User: How does a nanobody grip a site crowded with arginines and lysines, with little hydrophobic surface beyond an exposed leucine? The target is large ribosomal subunit protein bL33 from Bacillota.

Target sequence: MNGLNGTFNELRSVKELADKVVLTCTECLSRNYTTEKNKKTNTQRLEIKKYCPKCGKHTLHKETK

Starting nanobody: EVQLVESGGGLVQPGGSLTLSCAASGSISSLDYMAWYRQAPGKKRELVAGIDTDGDALYMDSVKGRFTISRDNAKNSVYLQMNSLRAEDTAVYYCAARELYSKYSSAKYWGQGTLVTVSS

Predicted starting complex, target first:
Amino acid sequence: MNGLNGTFNELRSVKELADKVVLTCTECLSRNYTTEKNKKTNTQRLEIKKYCPKCGKHTLHKETK
Amino acid sequence: EVQLVESGGGLVQPGGSLTLSCAASGSISSLDYMAWYRQAPGKKRELVAGIDTDGDALYMDSVKGRFTISRDNAKNSVYLQMNSLRAEDTAVYYCAARELYSKYSSAKYWGQGTLVTVSS
């Protein structure tokens, strides 16, 4: 079985994989970005200014889901 | 088509409470997120709170701890419990809904708004 040398790290990563979260534009609710975070170690809702294609400008985005 | 109807607005004293309701009708199975926005005179419309179909709620910092959003999927309704109201909460409150599916799905449906006035 080729590729076994990374299997335990990949399984550990999948088992402890950070949850996928969506960054949603607060001006229009567009789901613009997907990112990952470890919800066990990062309990704060992510927020950041990023470009919103629907609004055509940078807006505050907040984590949803 | 989806229609959103807000109710529950009115005049209240500072420190008081109101509950806003938003009833959704029509092809509502396509919706994945509902939210309350508000617009004060001379100001830009701003998000207040949002909620997904699983009940995960998001609040803007200006209302966190005072407002609670909730959802009753059986009644196709979303509620905003507003406590400890302040003069700066005076605004027209709008219900908004987003359709499920594409990456850039945004709020497509909006209600007519319900006026909340906080005044002594």
């Amino acid at each position: 079985m080729n590729g076994l040398n990374g299997t335990f790290n990949e399984l550990r990563s999948v088992k402890e994989l950070a949850d996928k979260v969506v960054l949603t534009c607060t001006e229009c609710l567009s789901r613009n970005y997907t990112t990952e975070k470890n919800k066990k170690t990062n309990t704060q809702r992510l927020e950041i200014k990023k470009y919103c294609p629907k609004c055509g400008k940078h807006t505050l985005h907040k984590e949803t889901k | 088509e989806v229609q959103l109807v807000e109710s529950g607005g009115g005049l209240v004293q500072p420190g008081g409470s109101l509950t806003l309701s938003c009833a959704a009708s029509g092809s509502i199975s396509s919706l994945d997120y509902m939210a309350w926005y508000r617009q004060a005179p001379g100001k830009k419309r701003e998000l207040v709170a949002g909620i997904d179909t699983d009940g995960d709620a998001l609040y803007m910092d200006s209302v966190k701890g005072r407002f609670t959003i909730s959802r009753d999927n059986a009644k196709n309704s979303v509620y905003l419990q507003m406590n400890s109201l302040r003069a700066e909460d005076t605004a027209v409150y709008y219900c908004a809904a987003r359709e499920l599916y594409s990456k850039y799905s945004s709020a497509k449906y909006w209600g007519q708004g319900t006026l909340v006035t906080v005044s002594s």

Model: The starting model combines charge pairing, packing and backbone hydrogen bonds. Binder Asp32 and Asp56 form salt bridges with target Arg31 and Arg45. Binder Tyr33, Ala35, Tyr37, Arg98 and Ala107 gather around target Leu29, while CDR3 hydrogen-bonds to the backbone of that target loop.

Numbering is sequential along each chain, not an antibody scheme. Every structure and every effect on binding described here comes from computation rather than experiment.

User: What happens in the first trial, with A35M, L100Y and S106Y?

Model: Binder Ala35 rests against target Leu29, Leu100 grazes target Arg31, and Ser106 lies against target Cys28 and Ser30. The set is predicted to be strongly deleterious, so the starting design remains the current lead. No reliable pose emerges. Three larger side chains may crowd the target loop, but their effects cannot be separated.

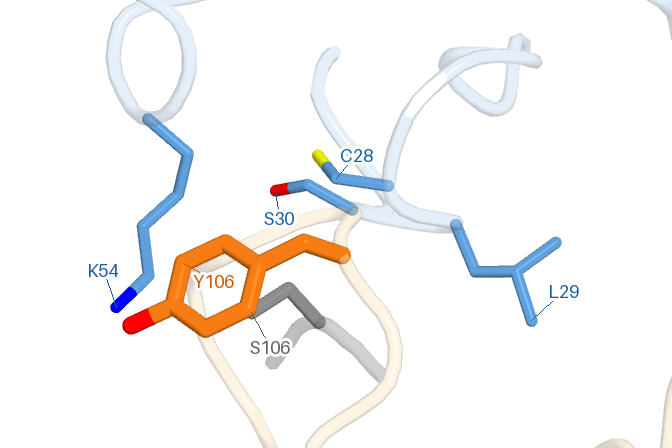
S106Y is overlaid on the earlier pose near target Cys28, Leu29, Ser30 and Lys54, with the old side chain gray, the new one orange and target residues blue. These views use one predicted model apiece and draw its polar contacts as dashes; the text counts only contacts that most of the models share.

User: What about L58Q, Y104M and S105N?

Model: Binder Leu58 packs against target Arg45 and Lys62. Tyr104 contacts target Asn32 and Pro53, and the backbones of Tyr104 and Ser105 bond to target Ser30 and Arg31, respectively. The variant ranks lower and is dropped. Its placement is uncertain, though glutamine may cover the long basic side chains less well than leucine.

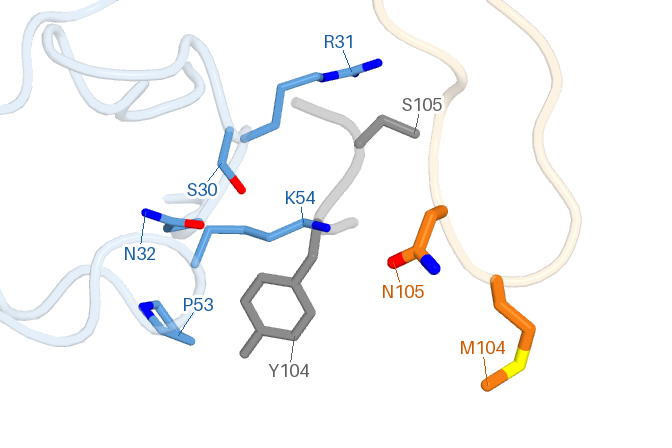
Y104M and S105N are overlaid on the earlier pose beside target Ser30, Arg31, Asn32 and Pro53.

User: And S105D with S106G?

Model: Binder Ser105 shares a backbone hydrogen bond with target Arg31, and Ser106 sits against target Cys28 and Ser30. Predicted affinity is higher, making this the current lead.

The Asp105 backbone now bonds to target Lys54, while Gly106 only skims the loop. Binder Arg98 gains a hydrogen bond to target Thr24, and the Glu99 backbone gains one to target Arg31. Binder Lys103 releases target Asn32, and Tyr104 leaves target Pro53. Glycine may let CDR3 resettle while aspartate complements the basic surroundings, but neither is tested alone.

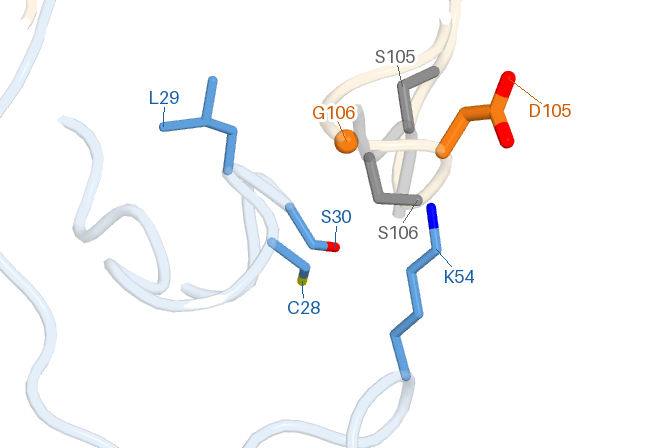
S105D and S106G appear with target Cys28, Leu29, Ser30 and Lys54.

User: How do D32W and Y104Q fare?

Model: Binder Asp32 pairs with target Arg31, while Tyr104 now only brushes the target around Ser30 and Lys54. The modelled interaction gets much weaker, and the current lead stands. There is no dependable pose; trading a salt bridge for a bulky indole is a plausible cost.

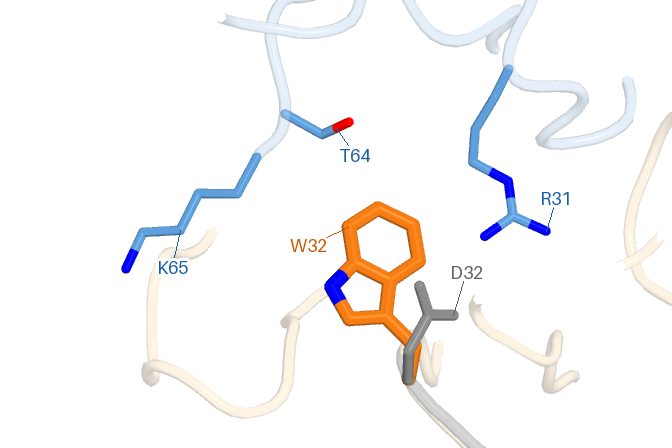
D32W is overlaid on the earlier pose near target Arg31, Thr64 and Lys65.

User: What do D56E and A107T do?

Model: Binder Asp56 forms a salt bridge with target Arg45. Ala107 bonds backbone to backbone with target Cys28 and touches target Leu29. This pair ranks far lower and is discarded, with its geometry unresolved. The longer acid may misalign its charge, or threonine's hydroxyl may suit the leucine poorly.

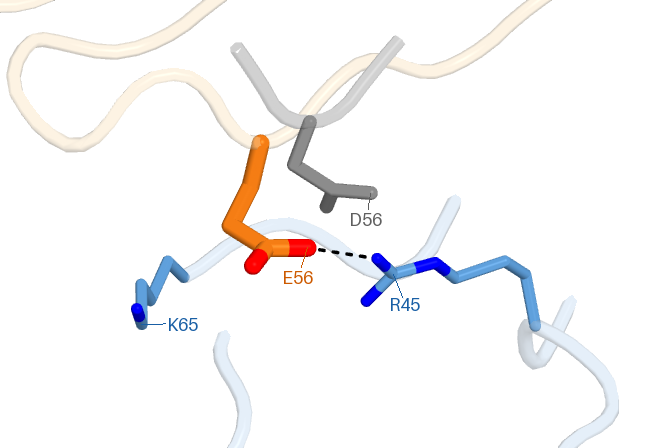
D56E is shown with target Arg45 and Lys65.

User: What comes of Y33T and K103W?

Model: Binder Tyr33 lies against target Leu29 and Thr64, whereas Lys103 hardly reaches target Arg31. The mutations are predicted to diminish binding sharply, so neither is kept. No clear pose results, but threonine probably cannot span the surface that the aromatic ring covers.

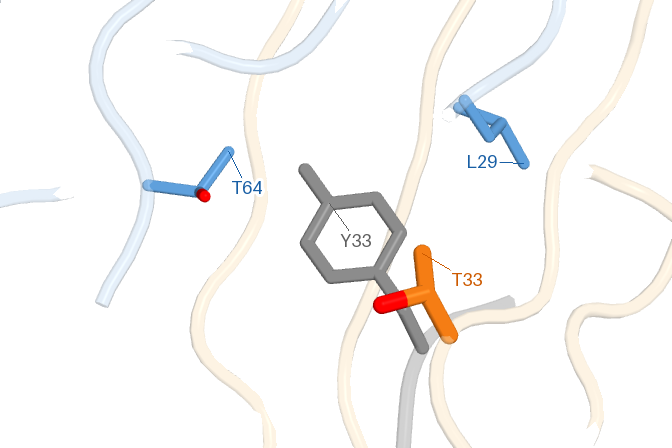
Y33T appears beside target Leu29 and Thr64.

User: And D32E with Y33H?

Model: Binder Asp32 holds target Arg31, and Tyr33 covers target Leu29 and Thr64. Predicted affinity is much lower, leaving the current lead in place. The complex cannot be placed reliably. An acid and a ring are both retained, which suggests that reach or polarity matters here too.

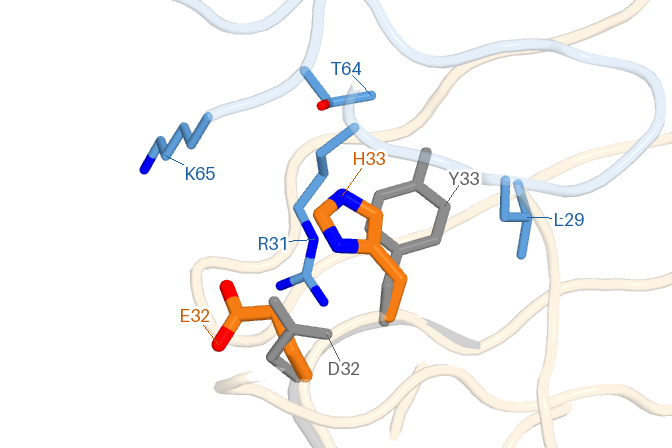
D32E and Y33H are overlaid on the earlier pose near target Leu29, Arg31 and Thor64.

User: How about E99D, L100K and G106K?

Model: The binder's Glu99 backbone bonds to target Arg31, which Leu100 grazes. Gly106 lightly touches target Cys28 through Ser30 and Lys54. The combination is predicted to be deleterious and is set aside.

Lys106 packs against target Cys28 and Ser30, but Asp99 and Lys100 make no lasting contact. The bonds from binder Arg98 to target Thr24 and from binder Asp105 to target Lys54 also disappear. Extra positive charge may be unwelcome on this basic surface.

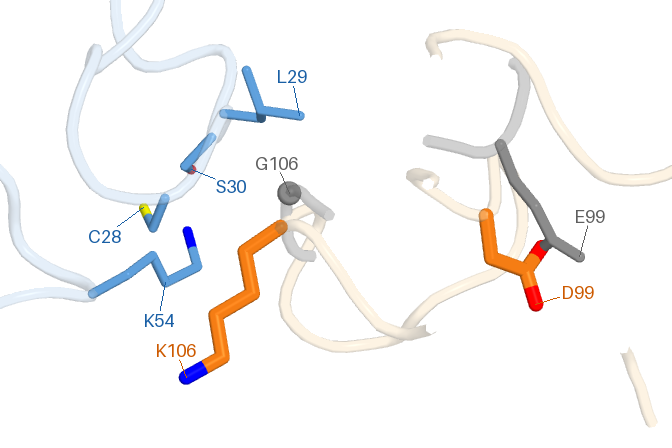
G106K and E99D are shown with target Cys28, Leu29, Ser30 and Lys54.

User: What follows from D56Q, R98N and L100H?

Model: Binder Asp56 pairs with target Arg45, and Leu100 brushes target Arg31. Arg98 bonds to the target's Thr24 and Leu29 backbone, and packs against its Leu29 and like-charged Arg31. The variant ranks far lower and is not adopted. Without a trustworthy pose, losing the acid and arginine's reach is only a likely explanation.

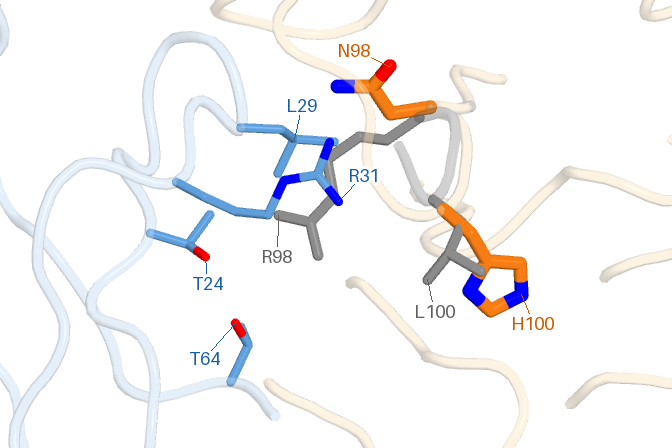
R98N and L100H are overlaid on the earlier pose near target Thr24, Leu29 and Arg31.

User: What about D54T, K103E and A107I?

Model: In the current lead, Asp54 forms a salt bridge with target Lys65, Lys103 grazes target Arg31, and Ala107 meets target Cys28 and Leu29. Together the mutations are predicted to boost binding, and all carry forward.

Ile107 keeps the backbone bond to target Cys28 and packs against both that residue and target Leu29. Thr54 scarcely reaches target Lys65, and Glu103 has no stable partner. Binder Tyr104 settles against target Lys54, while Arg98 loses its bond to target Thr24. Added hydrophobic packing and reduced positive charge may outweigh the losses.

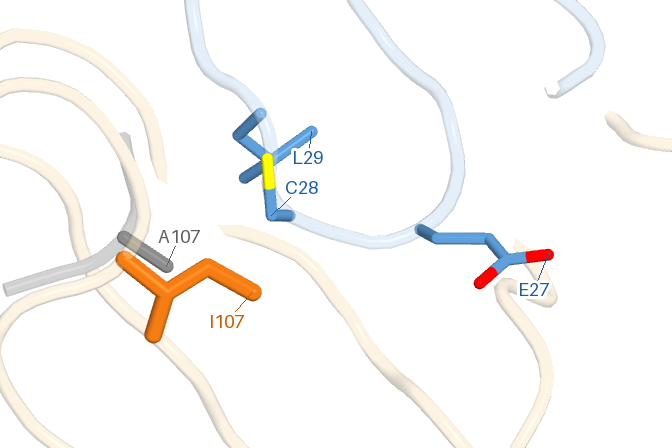
A107I appears with target Glu27, Cys28 and Leu29.

User: How does a trial of L31F, Y33F and G106T turn out?

Model: Binder Leu31 has no persistent contact, Tyr33 covers target Leu29 and Thr64, and Gly106 skims the target loop. The modelled interaction becomes far weaker, so the current lead is unchanged.

Phe31 stays unengaged, Phe33 preserves the ring's packing, and Thr106 presses on target Ser30 and Lys54. However, binder Tyr104 leaves target Lys54, and Asp105 loses its contacts with the target's Ser30 and Arg31 backbone. Threonine may be displacing its neighbours.

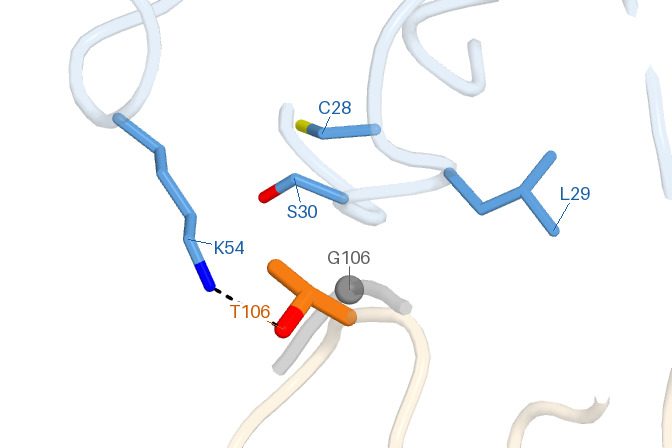
G106T is shown beside target Cys28, Leu29, Ser30 and Lys54.

User: And G106D with I107V?

Model: Binder Gly106 lightly touches the target loop, where Ile107 grips target Cys28 and Leu29. Predicted affinity is far lower, and both mutations are dropped. The pose is unresolved; aspartate may crowd the loop while valine offers less packing surface.

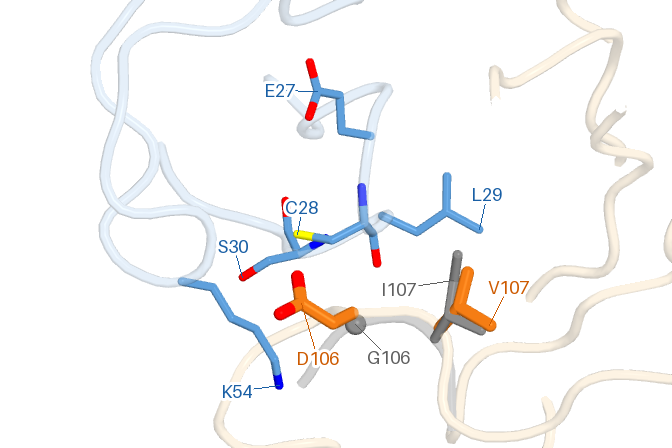
G106D and I107V are overlaid on the earlier pose near target Cys28, Leu29, Ser30 and Lys54.

User: What happens with D32S, Y33K and Y104L?

Model: Binder Asp32 pairs with target Arg31, Tyr33 contacts target Leu29 and Thr64, and Tyr104 leans on target Lys54. This set is predicted to be highly deleterious and is not kept. No convincing pose forms. Removing an acid and adding lysine near target Arg31 probably works against charge pairing.

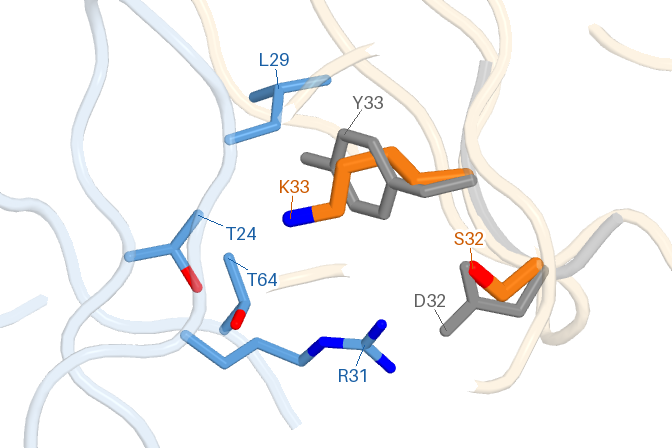
D32S and Y33K are overlaid on the earlier pose near target Thr24, Leu29, Arg31 and Thr64.

User: What about T54D and Y104Q?

Model: Binder Thr54 just reaches target Lys65, and Tyr104 rests on target Lys54. The pair ranks higher and becomes the current lead. Neither new residue makes a steady target contact, so the contacts do not explain the gain. Y104Q also accompanies D32W in an earlier trial, which points toward tryptophan as the problem there, although the backgrounds differ.

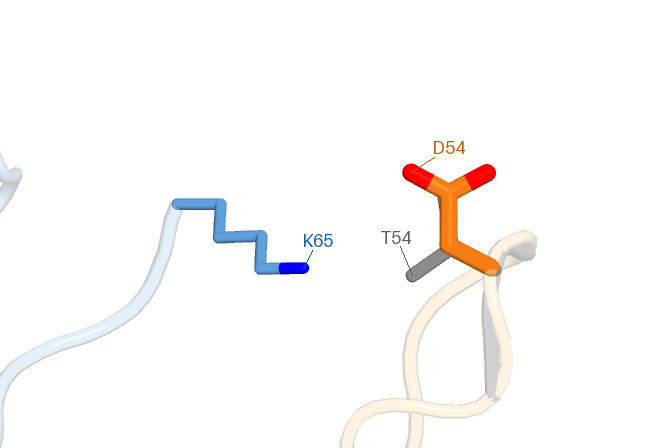
T54D appears with target Lys65.

User: How do D52Y, Y59N and D105T fare?

Model: Binder Asp52 grazes target Lys65, and the Tyr59 backbone bonds to target Lys62. Asp105 now packs against target Ser30 and Arg31, forms a salt bridge with that arginine, and hydrogen-bonds to its backbone and to target Lys54. The mutations are predicted to diminish binding greatly, so the current lead stays. The geometry is uncertain, but removing two acids, one so well connected, is plausibly costly.

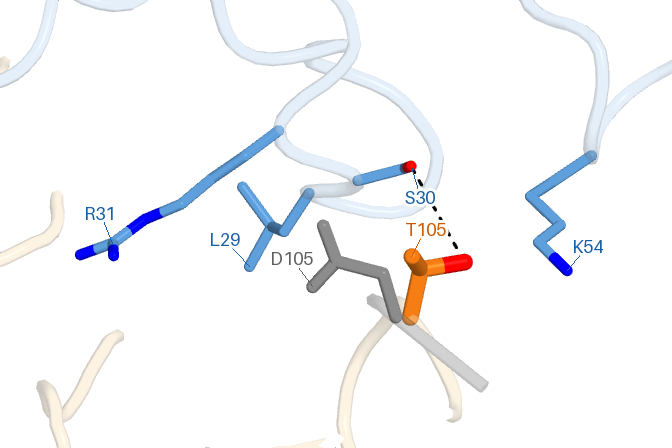
D105T is shown with target Leu29, Ser30, Arg31 and Lys54.

User: And D32E, G106A and I107V?

Model: Binder Asp32 pairs with target Arg31, Gly106 skims the loop, and Ile107 holds target Cys28 and Leu29. The variant ranks much lower and is rejected.

Val107 keeps the same partners and Ala106 meets target Ser30, but Glu32 loses the salt bridge. Binder Glu99 and Leu100 lose their backbone bonds to target Arg31, and Asp105 no longer packs against target Ser30. Binder Tyr37 gains packing with target Leu29, and Asp61 a salt bridge with target Lys62. These apparently cannot offset the disrupted network around the arginine.

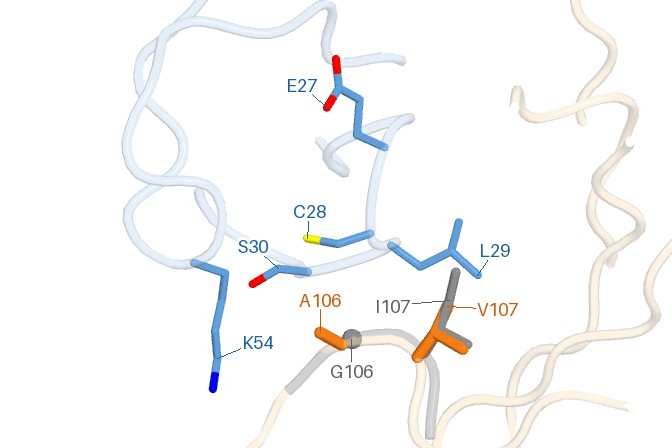
G106A and I107V appear beside target Cys28, Leu29, Ser30 and Lys54.

User: What do L100A, D105S and G106D do?

Model: The binder's Leu100 backbone bonds to target Arg31, Asp105 engages target Ser30, Arg31 and Lys54, and Gly106 brushes the loop. The modelled interaction gets much weaker, and nothing carries forward. No pose is dependable, but an acid at binder position 106 seems a poor substitute for one at 105.

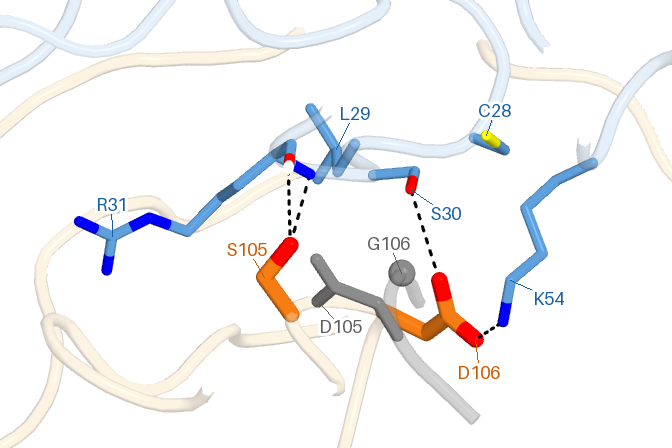
D105S and G106D are shown with target Cys28, Ser30, Arg31 and Lys54.

User: What about G106L with I107N?

Model: Binder Gly106 sits lightly on the loop, while Ile107 bonds to the target's Cys28 backbone and packs against its Cys28 and Leu29. Predicted affinity is much lower, so the current lead holds. With no reliable pose, crowding by leucine and a polar amide in a hydrophobic contact are both possible causes.

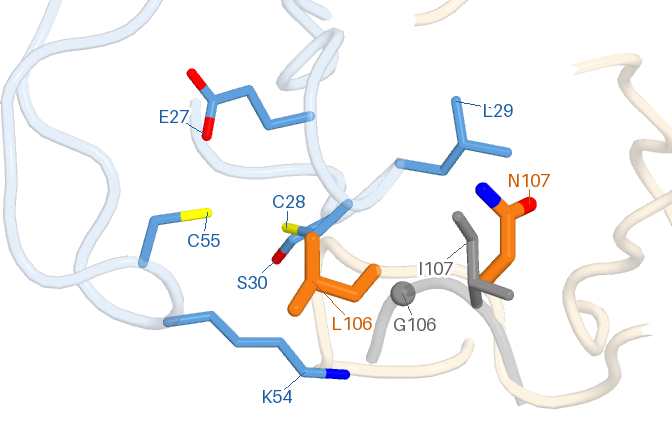
G106L and I107N are overlaid on the earlier pose near target Cys28, Leu29, Ser30 and Lys54.

User: Which design comes out best overall?

Model: The one produced by T54D and Y104Q, which ranks far higher than the start and has a confidently predicted interface. It carries K103E, Y104Q, S105D, S106G and A107I, all in CDR3, with position 54 back to aspartate.

Final nanobody: EVQLVESGGGLVQPGGSLTLSCAASGSISSLDYMAWYRQAPGKKRELVAGIDTDGDALYMDSVKGRFTISRDNAKNSVYLQMNSLRAEDTAVYYCAARELYSEQDGIKYWGQGTLVTVSS

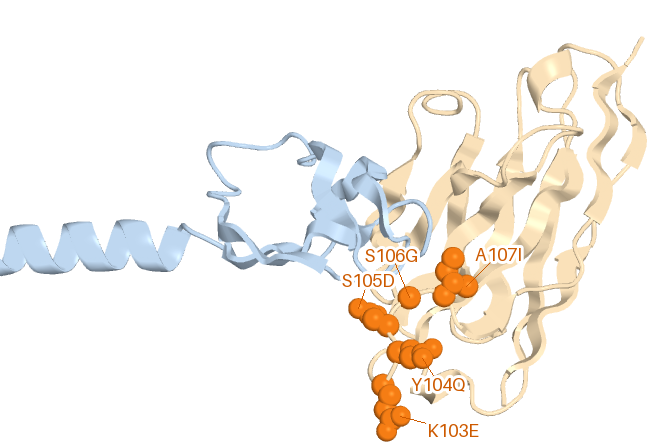
The whole final complex shows the target in pale blue and the binder in pale orange, with side chains that differ from the start as orange spheres.

User: What does this target want from a binder?

Model: The predictions favor precisely placed acids around a small hydrophobic patch. Binder Asp32 and Asp105 pair with target Arg31, which the binder's Glu99 and Leu100 backbones also hold, and binder Asp56 pairs with target Arg45. Around target Leu29, they favor the binder's aromatic Tyr33, long Arg98 and hydrophobic Ile107, with glycine at 106. Binder Tyr37, Leu47, Leu58 and Met60 extend the interface across target Thr26, Glu27, Arg45 and Lys62.

They disfavor lengthening or neutralizing the acids at binder positions 32 and 56, removing the acid at 105, putting small or charged residues at 33 or polar ones at 107, and replacing Gly106. Because every trial combines mutations, these preferences are inferred from patterns rather than isolated effects.